Designing an antibody Fv against Cas2

How can an antibody grip a mostly helical surface where positive charges sit beside aromatic rings, amides and acids? That is the problem posed by this site on the CRISPR-associated endonuclease Cas2 from Gammaproteobacteria.

Target sequence: MDKPLWLISYDVSHPKRLRRIYQYCSQNGWPLQKSVFVFALNKAEKAQACQELIDLLDSDEDKLLCIPFNPTAGSFHLMPPTDLVIAHDDPRLARFVQ

Starting Fv: VH: EVQLQESGAELMKPGASVKISCKATGYTSTAFAIEWIKQRPGHSLEWIGEIFPALGSIYYNEKVKGKVTFTADASSNTAYMQLSSLTSEDSAVYYCARNSYNDEYWGQGTTLTVSS VL: DIELTQSPATLSVTPGDSVSLSCRASQSVKSYLHWYQQKSHESPRLLIKYASRLQSGIPSRFSGSGSGTDFTLSINSVETEDFGVYFCQQDNDYPDTFGGGTKLDIK

Structure prediction before any mutation:
């Protein structure tokens, strides 16, 4: 069974925390744009990833968003940094559900 | 496995400039910092600074400000450190290191000797 | 800058002894404290990352502990290949800094 996809986005101002969370997300997920990543995680893996992300952040200064990533036919990505088009019927999008 | 190859040993005159290279092979991830570390004989390690190409950031140790310049060439997977206005205090082994979240790889070191 | 103070400066032991090396930071570095081994004429080798995470290929006789300002590298039953200099390093904030090192010598 394919793992659920999650969109994770962060807003981090401190240089060292930004470096560390970027490295974590790049190693464990797929970049959509700066500070926005897709992860494929089952329930246990999501709990572990969320805890790691929380530990990397400052609760007073930083923001983290984690929501299901289920693009539909109406989804789009304006001016993407790559040629990626976010739509559920796009073959390139299927790579995010492996 | 990632391997870092630095440019060869350098013998330089005071006042000259030198550019040390650090080429990575066997690695496909792009989310890494390239750090530069100095070690004079009989001394500890000294962090010179880092370049993080994916974030477009460069940080220098204040102690070497104006002395060093970092650049990177993504197409050749090579980072560079230029040292200017060389003095005998610049004689040292210079290491490059690449790190990701969990891993770190070091070059073999470049020995720089500055003498008249 | 965050200053790291390592003690002792030199430690002489017999193979089979167990040792602990100290690293103290001038302010909290949380868990962003790393341990390296350096042998003569070689690059430093990362042993422990994030205070206690043993790196792949490093023998289990090495372990790290601590958080905040006080950190310890422990070696159970020192072997002859363990002799060299050990450095701690922090990267909690810029600039990164290294301790002065602890030389582990054979008695």
């Amino acid at each position: 069974m394919d793992k659920p996809l999650w969109l994770i986005s962060y807003d981090v101002s401190h240089p060292k925390r930004l470096r560390r969370i970027y490295q974590y997300c790049s190693q464990n997920g797929w970049p959509l744009q700066k500070s926005v990543f897709v992860f494929a995680l089952n329930k246990a893996e999501k709990a572990q990833a969320c805890q790691e992300l929380i530990d990397l952040l400052d609760s007073d200064e930083d923001k983290l968003l984690c929501i299901p990533f289920n693009p539909t036919a109406g989804s789009f990505h304006l001016m993407p940094p790559t040629d990626l088009v976010i739509a559920h019927d796009d073959p390139r999008l299927a790579r995010f559900v492996q | 496995e990632v391997q870092l190859q630095e440019s060869g040993a350098e013998l330089m005159k005071p006042g000259a400039s030198v550019k040390i290279s650090c080429k990575a092979t066997g690695y496909t991830s792009t989310a890494f910092a390239i750090e530069w570390i100095k070690q004079r004989p009989g001394h500890s390690l000294e962090w010179i600074g880092e370049i993080f190409p994916a974030l477009g950031s460069i940080y220098y140790n204040e102690k070497v400000k104006g002395k060093v310049t970092f650049t990177a060439d993504a197409s050749s997977n090579t980072a560079y450190m230029q040292l200017s206005s060389l003095t005998s205090e610049d004689s040292a082994v210079y290491y490059c290191a690449r790190n990701s979240y969990n891993d770190e790889y070091w070059g073999q070191g470049t020995t720089l000797t500055v003498s008249s | 800058d965050i200053e790291l103070t390592q003690s002792p400066a030199t430690l002489s032991v017999t193979p089979g002894d167990s040792v602990s090396l100290s690293c103290r930071a001038s302010q909290s570095v949380k868990s962003y404290l790393h341990w390296y081994q350096q042998k003569s004429h070689e690059s430093p080798r990362l042993l422990i990352k994030y205070a206690s995470r043993l790196q792949s290929g490093i023998p289990s006789r090495f372990s790290g502990s601590g958080s905040g300002t006080d950190f310890t590298l422990s070696i159970n039953s020192v072997e002859t290949e363990d002799f060299g200099v050990y450095f701690c390093q922090q990267d909690n904030d810029y600039p990164d800094t290294f301790g002065g090192g602890t030389k582990l010598d054979i008695k």

All structures and binding changes here are computed, and none has been checked by experiment. Numbering is sequential along each chain. Binder residues are marked VH or VL, and unmarked residues belong to Cas2. Each design is built on and compared with the reference, the best design so far.

Q: In CDR-H2, VH Glu50 forms a salt bridge with Arg19, and VH Tyr59 rests on Pro15. What happens on swapping VH Glu50 to Gln and VH Tyr59 to Asp?

A: The design underperforms badly in silico. The model cannot place it reliably, so new contacts are unknown. Losing both a charge partner and a ring against proline is a plausible cause.

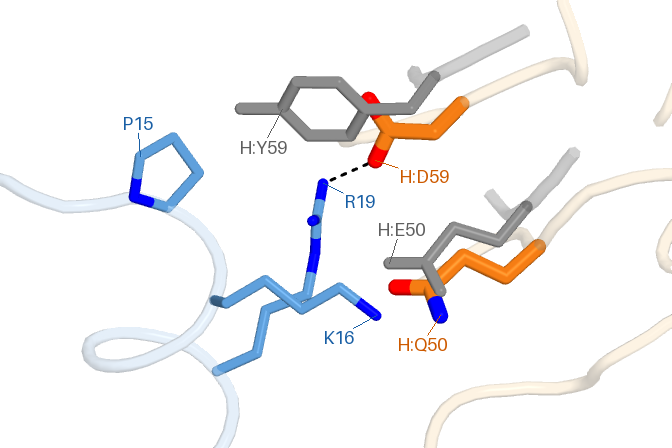
VH Glu50 to Gln and VH Tyr59 to Asp near Pro15, Lys16 and Arg19, with old side chains gray, new ones orange and target residues blue. Dashes in these pictures mark polar contacts in a single prediction; the text counts only contacts that most of the models share.

Q: VH Phe52 lies against Arg19, Tyr22 and Gln23, while VL Arg53 grazes Glu52. How does VH Phe52 to Ala with VL Arg53 to Tyr fare?

A: The pair is expected to reduce affinity. VL Tyr53 hydrogen-bonds to Asp55, but VH Ala52 hardly reaches Arg19, and neighbouring contacts shift. A methyl group probably leaves too much space unfilled.

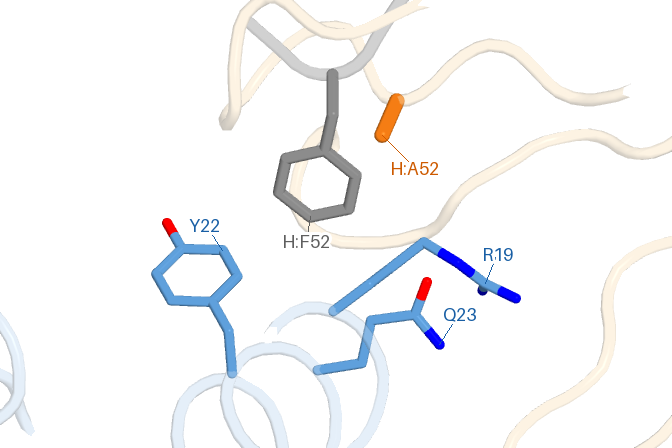
VH Phe52 to Ala, with Arg19, Tyr22 and Gln23.

Q: VH Asn102 in CDR-H3 brushes Gln27, and VL Tyr32 in CDR-L1 leans on Arg20. What follows from VH Asn102 to Ile and VL Tyr32 to Phe?

A: By the model, binding is less likely. VH Ile102 skims Glu52, and VL Phe32 meets Arg17, Arg20 and Leu56. The salt bridge from VH Glu35 to Arg19 disappears, which may outweigh the added contacts.

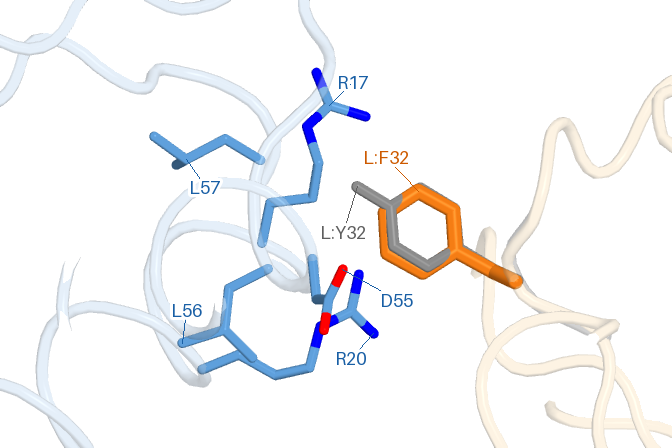
VL Tyr32 to Phe near Arg17, Arg20 and Leu56, with the earlier binder laid onto the new pose.

Q: With VH Phe52 still covering Arg19, Tyr22 and Gln23, and VH Asn102 just reaching Gln27, what about VH Phe52 to Leu and VH Asn102 to Tyr?

A: This design outperforms the start in silico and becomes the reference. VH Leu52 retains Arg19 and Tyr22. VH Tyr102 lies against Gln27, makes a backbone hydrogen bond with it and also bonds to Asn28. Engaging these amides probably helps, though neither swap is tested alone.

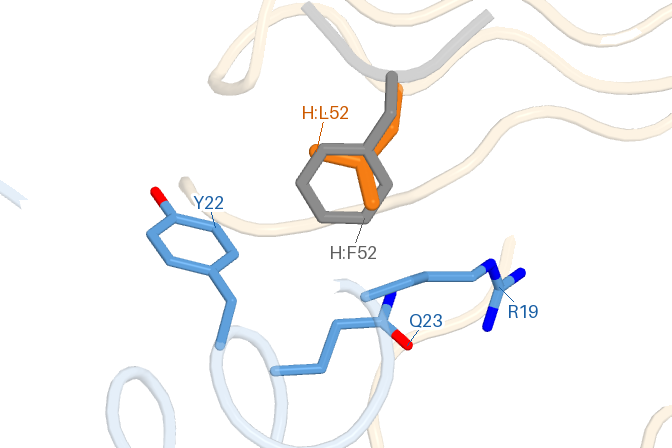
VH Phe52 to Leu, with Arg19, Tyr22 and Gln23.

Q: VH Asn99 in CDR-H3 hydrogen-bonds to Arg19 and has a backbone bond with Gln23. VL Tyr94 in CDR-L3 covers Pro15 and Lys16. What do VH Asn99 to Leu and VL Tyr94 to Gln do?

A: Predicted affinity falls. VH Leu99 keeps only the Gln23 bond, and VL Gln94 only the Lys16 contact. Arg19 gains a salt bridge with VL Asp91 but loses the one with VH Glu35. That rearrangement, or the loss of the ring on Pro15, may be responsible.

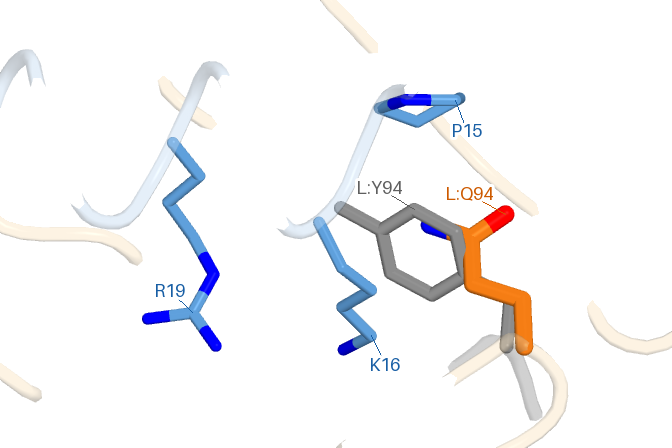
VL Tyr94 to Gln, with Pro15, Lys16 and Arg19.

Q: VH Ser100 hydrogen-bonds to Gln27, and VH Tyr102 engages Gln27 and Asn28. How do VH Ser100 to Asn and VH Tyr102 to Thr compare?

A: The design is far less likely to bind, by the model. Both new side chains bond to Gln27, but the Asn28 bond and the backbone bond at VH position 102 are gone. Threonine seems too short to span both amides.

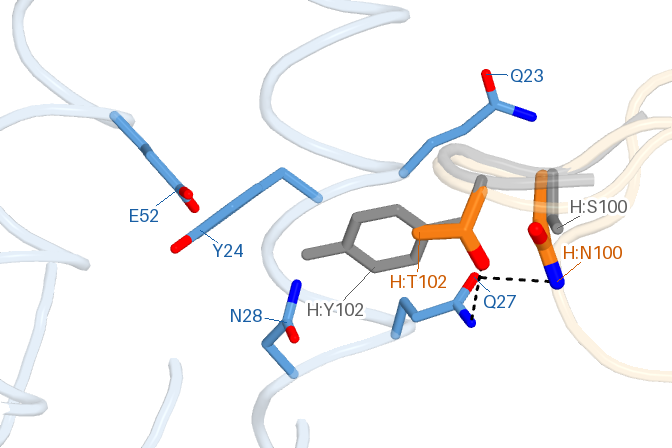
VH Ser100 to Asn and VH Tyr102 to Thr, with Gln23, Gln27 and Asn28.

Q: VH Glu35 in CDR-H1 pairs with Arg19, while VH Asp103 in CDR-H3 has no lasting target contact. What comes of VH Glu35 to Gln and VH Asp103 to Tyr?

A: A large drop in affinity is expected, and no dependable binding geometry emerges. Neutralising a partner of Arg19 is a likely cost, but replacing VH Asp103 could matter too.

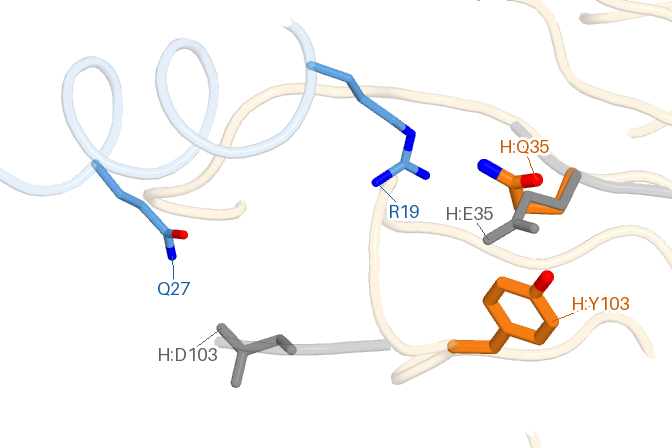
VH Glu35 to Gln and VH Asp103 to Tyr laid onto the reference pose, with Arg19 and Gln27.

Q: VL Asp91 touches Lys16 and has a backbone bond with Arg20, while VL Asp93 lies against His14 and hydrogen-bonds to it. What is the effect of VL Asp91 to Gln and VL Asp93 to Asn?

A: In silico, the pair underperforms. VL Gln91 only skims its neighbours, and VL Asn93 keeps the bond without the close packing. Negative charge probably suits this basic stretch better than neutral amides do.

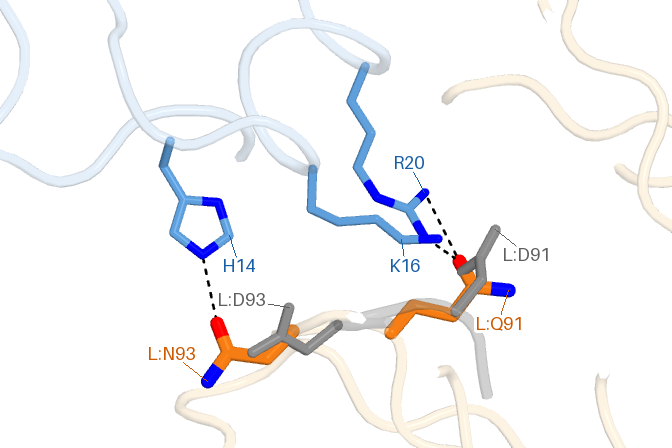
VL Asp91 to Gln and VL Asp93 to Asn, with His14, Lys16 and Arg20.

Q: VH Phe32 in CDR-H1 grazes Gln23, and VH Asn99 bonds with Arg19 and Gln23. How does VH Phe32 to Ser with VH Asn99 to Lys fare?

A: The swaps are expected to enhance affinity, and both enter the reference. VH Ser32 still grazes Gln23. VH Lys99 keeps the backbone bond with Gln23 but loses the Arg19 bond, while VL Tyr32 gains a hydrogen bond to Arg20. These contacts do not clearly explain the gain.

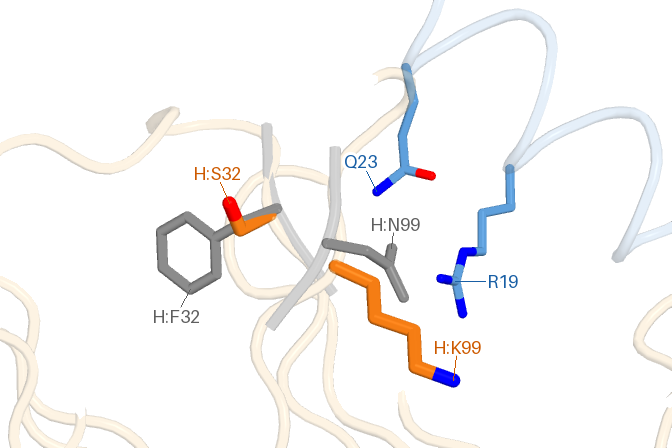
VH Phe32 to Ser and VH Asn99 to Lys, with Arg19 and Gln23.

Q: VH Leu52 now rests on Arg19, and VL Tyr32 both touches and hydrogen-bonds to Arg20. What about VH Leu52 to Phe and VL Tyr32 to Phe?

A: Predicted binding is about the same, so the reference stays. VH Phe52 adds Tyr22 and Gln23, while VL Phe32 loses the hydrogen bond and reaches Leu56. Extra packing may offset the missing hydroxyl.

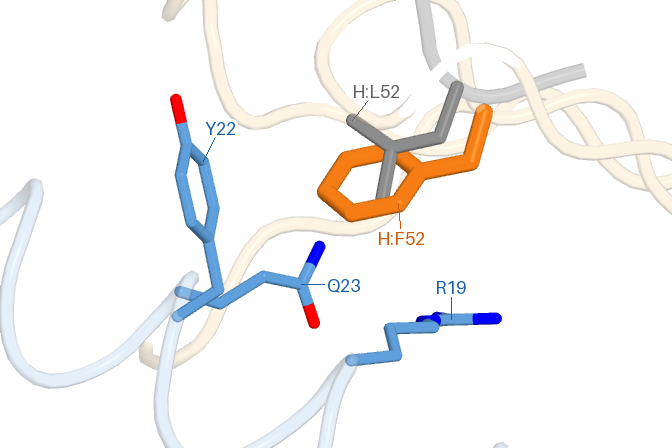
VH Leu52 to Phe, with Arg19, Tyr22 and Gln23.

Q: VL Lys30 has no stable target partner, and VL Asn92 brushes His14, Lys16 and Arg20. What do VL Lys30 to Ser and VL Asn92 to Glu bring?

A: The design roughly ties in silico and is not kept. VL Ser30 remains unengaged, and VL Glu92 makes a backbone bond with Arg20. Extra negative charge seems to add little without a new salt bridge.

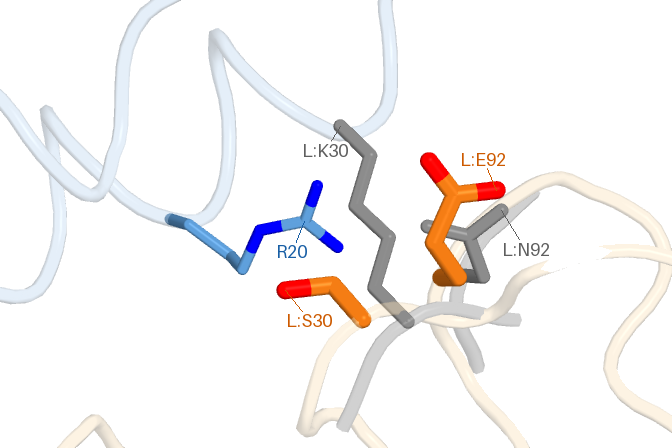
VL Lys30 to Ser and VL Asn92 to Glu, with Arg20.

Q: VH Ser29 just reaches Gln27, and VH Leu55 in CDR-H2 sits against Tyr22. What follows from VH Ser29 to Lys and VH Leu55 to Glu?

A: The model finds binding less likely. VH Lys29 settles against Gln27, but VH Glu55 only skims Tyr22 and Lys34. VH Leu52 also leaves Arg19, and VH Glu50 loses a salt bridge with Lys16. A carboxylate is probably a poor substitute for leucine beside the aromatic ring.

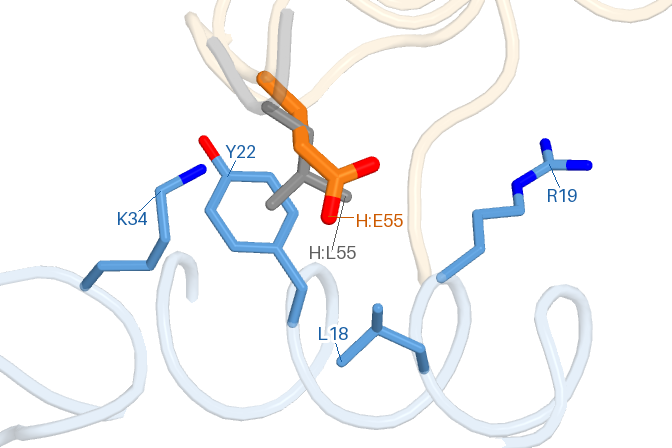
VH Leu55 to Glu, with Arg19, Tyr22 and Lys34.

Q: VH Ser29 and VH Ser32 lightly touch Gln27 and Gln23, respectively. How do VH Ser29 to Asp and VH Ser32 to Leu compare?

A: Expected affinity is essentially unchanged, and the reference stands. Both contacts remain faint, suggesting that these positions tolerate varied chemistry.

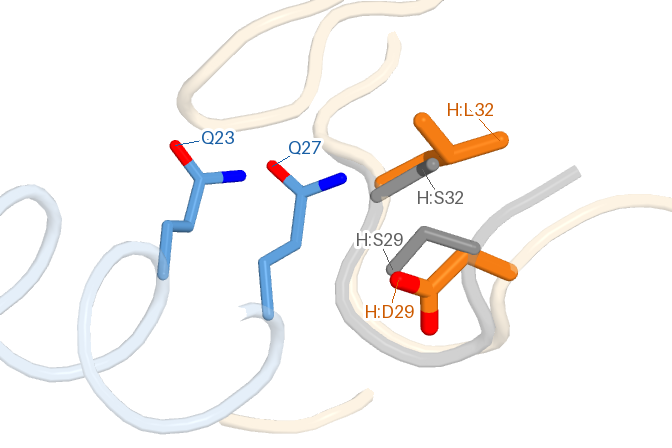
VH Ser29 to Asp and VH Ser32 to Leu, with Gln23 and Gln27.

Q: VH Ser32 grazes Gln23, and VH Asp103 now grazes Gln27. What happens with VH Ser32 to Asn and VH Asp103 to Asn?

A: The design underperforms by a wide margin in silico. VH Asn32 still grazes Gln23, and VH Asn103 has no lasting contact. Elsewhere, CDR-H3 gains contacts with Glu52, while others with Pro15, Tyr22 and Gln27 vanish. The direct contacts explain little, but VH Asp103 may support the loop's shape or the charge balance.

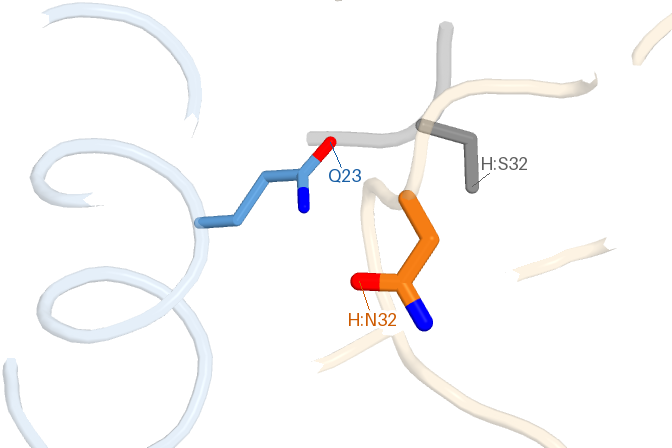
VH Ser32 to Asn, with Gln23.

Q: VH Thr28 has no regular target contact, while VL Tyr32 leans on and bonds to Arg20. What comes of VH Thr28 to Ile and VL Tyr32 to Phe?

A: Binding is about as likely as before, by the model, and neither swap is kept. VH Ile28 stays unengaged, and VL Phe32 lies against Arg20 and Leu56. The hydroxyl appears dispensable in this setting.

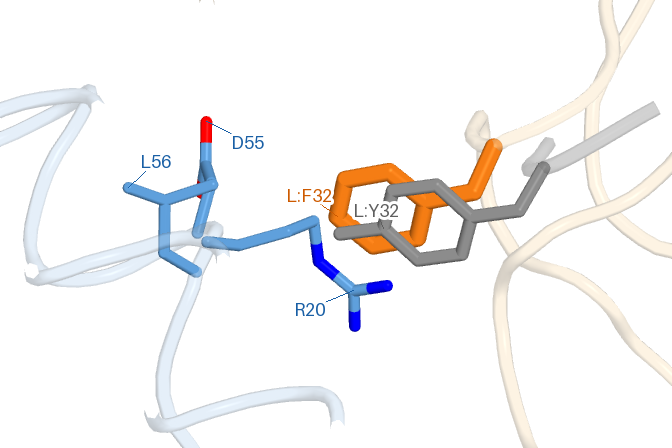
VL Tyr32 to Phe, with Arg20, Asp55 and Leu56.

The best design overall carries VH Phe32 to Ser, VH Phe52 to Leu, VH Asn99 to Lys and VH Asn102 to Tyr. It far outperforms the start in silico, and its interface is modelled with confidence.

Final Fv: VH: EVQLQESGAELMKPGASVKISCKATGYTSTASAIEWIKQRPGHSLEWIGEILPALGSIYYNEKVKGKVTFTADASSNTAYMQLSSLTSEDSAVYYCARKSYYDEYWGQGTTLTVSS VL: DIELTQSPATLSVTPGDSVSLSCRASQSVKSYLHWYQQKSHESPRLLIKYASRLQSGIPSRFSGSGSGTDFTLSINSVETEDFGVYFCQQDNDYPDTFGGGTKLDIK

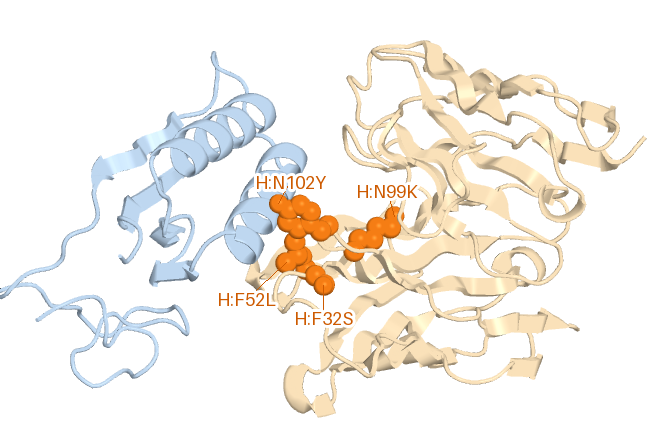
The final complex, with Cas2 pale blue, the Fv pale orange and side chains that differ from the start as orange spheres.

Because the swaps come in pairs, preferences at single positions remain inferences. The predictions favor acids facing the basic patch: VH Glu35 and VH Glu50 at Arg19, with VL Asp91 and VL Asp93 near His14, Lys16 and Arg20. They also favor a sizeable hydrophobe, Leu or Phe, at VH position 52, leucine at VH position 55 against Tyr22, and rings at VH Tyr59 and VL Tyr94 over Pro15. VH Tyr102 offers the reach and polarity to span Gln27 and Asn28, while Tyr or Phe serves at VL position 32. VH Tyr101 and VL Asp96 also carry modelled contacts, though neither is varied.

The predictions argue against neutralising the interface acids, shrinking VH position 52 to alanine or VH position 102 to threonine, and placing an acid beside Tyr22. They also favor keeping VH Asp103, since both designs that replace it fall far behind despite its scant contact with Cas2.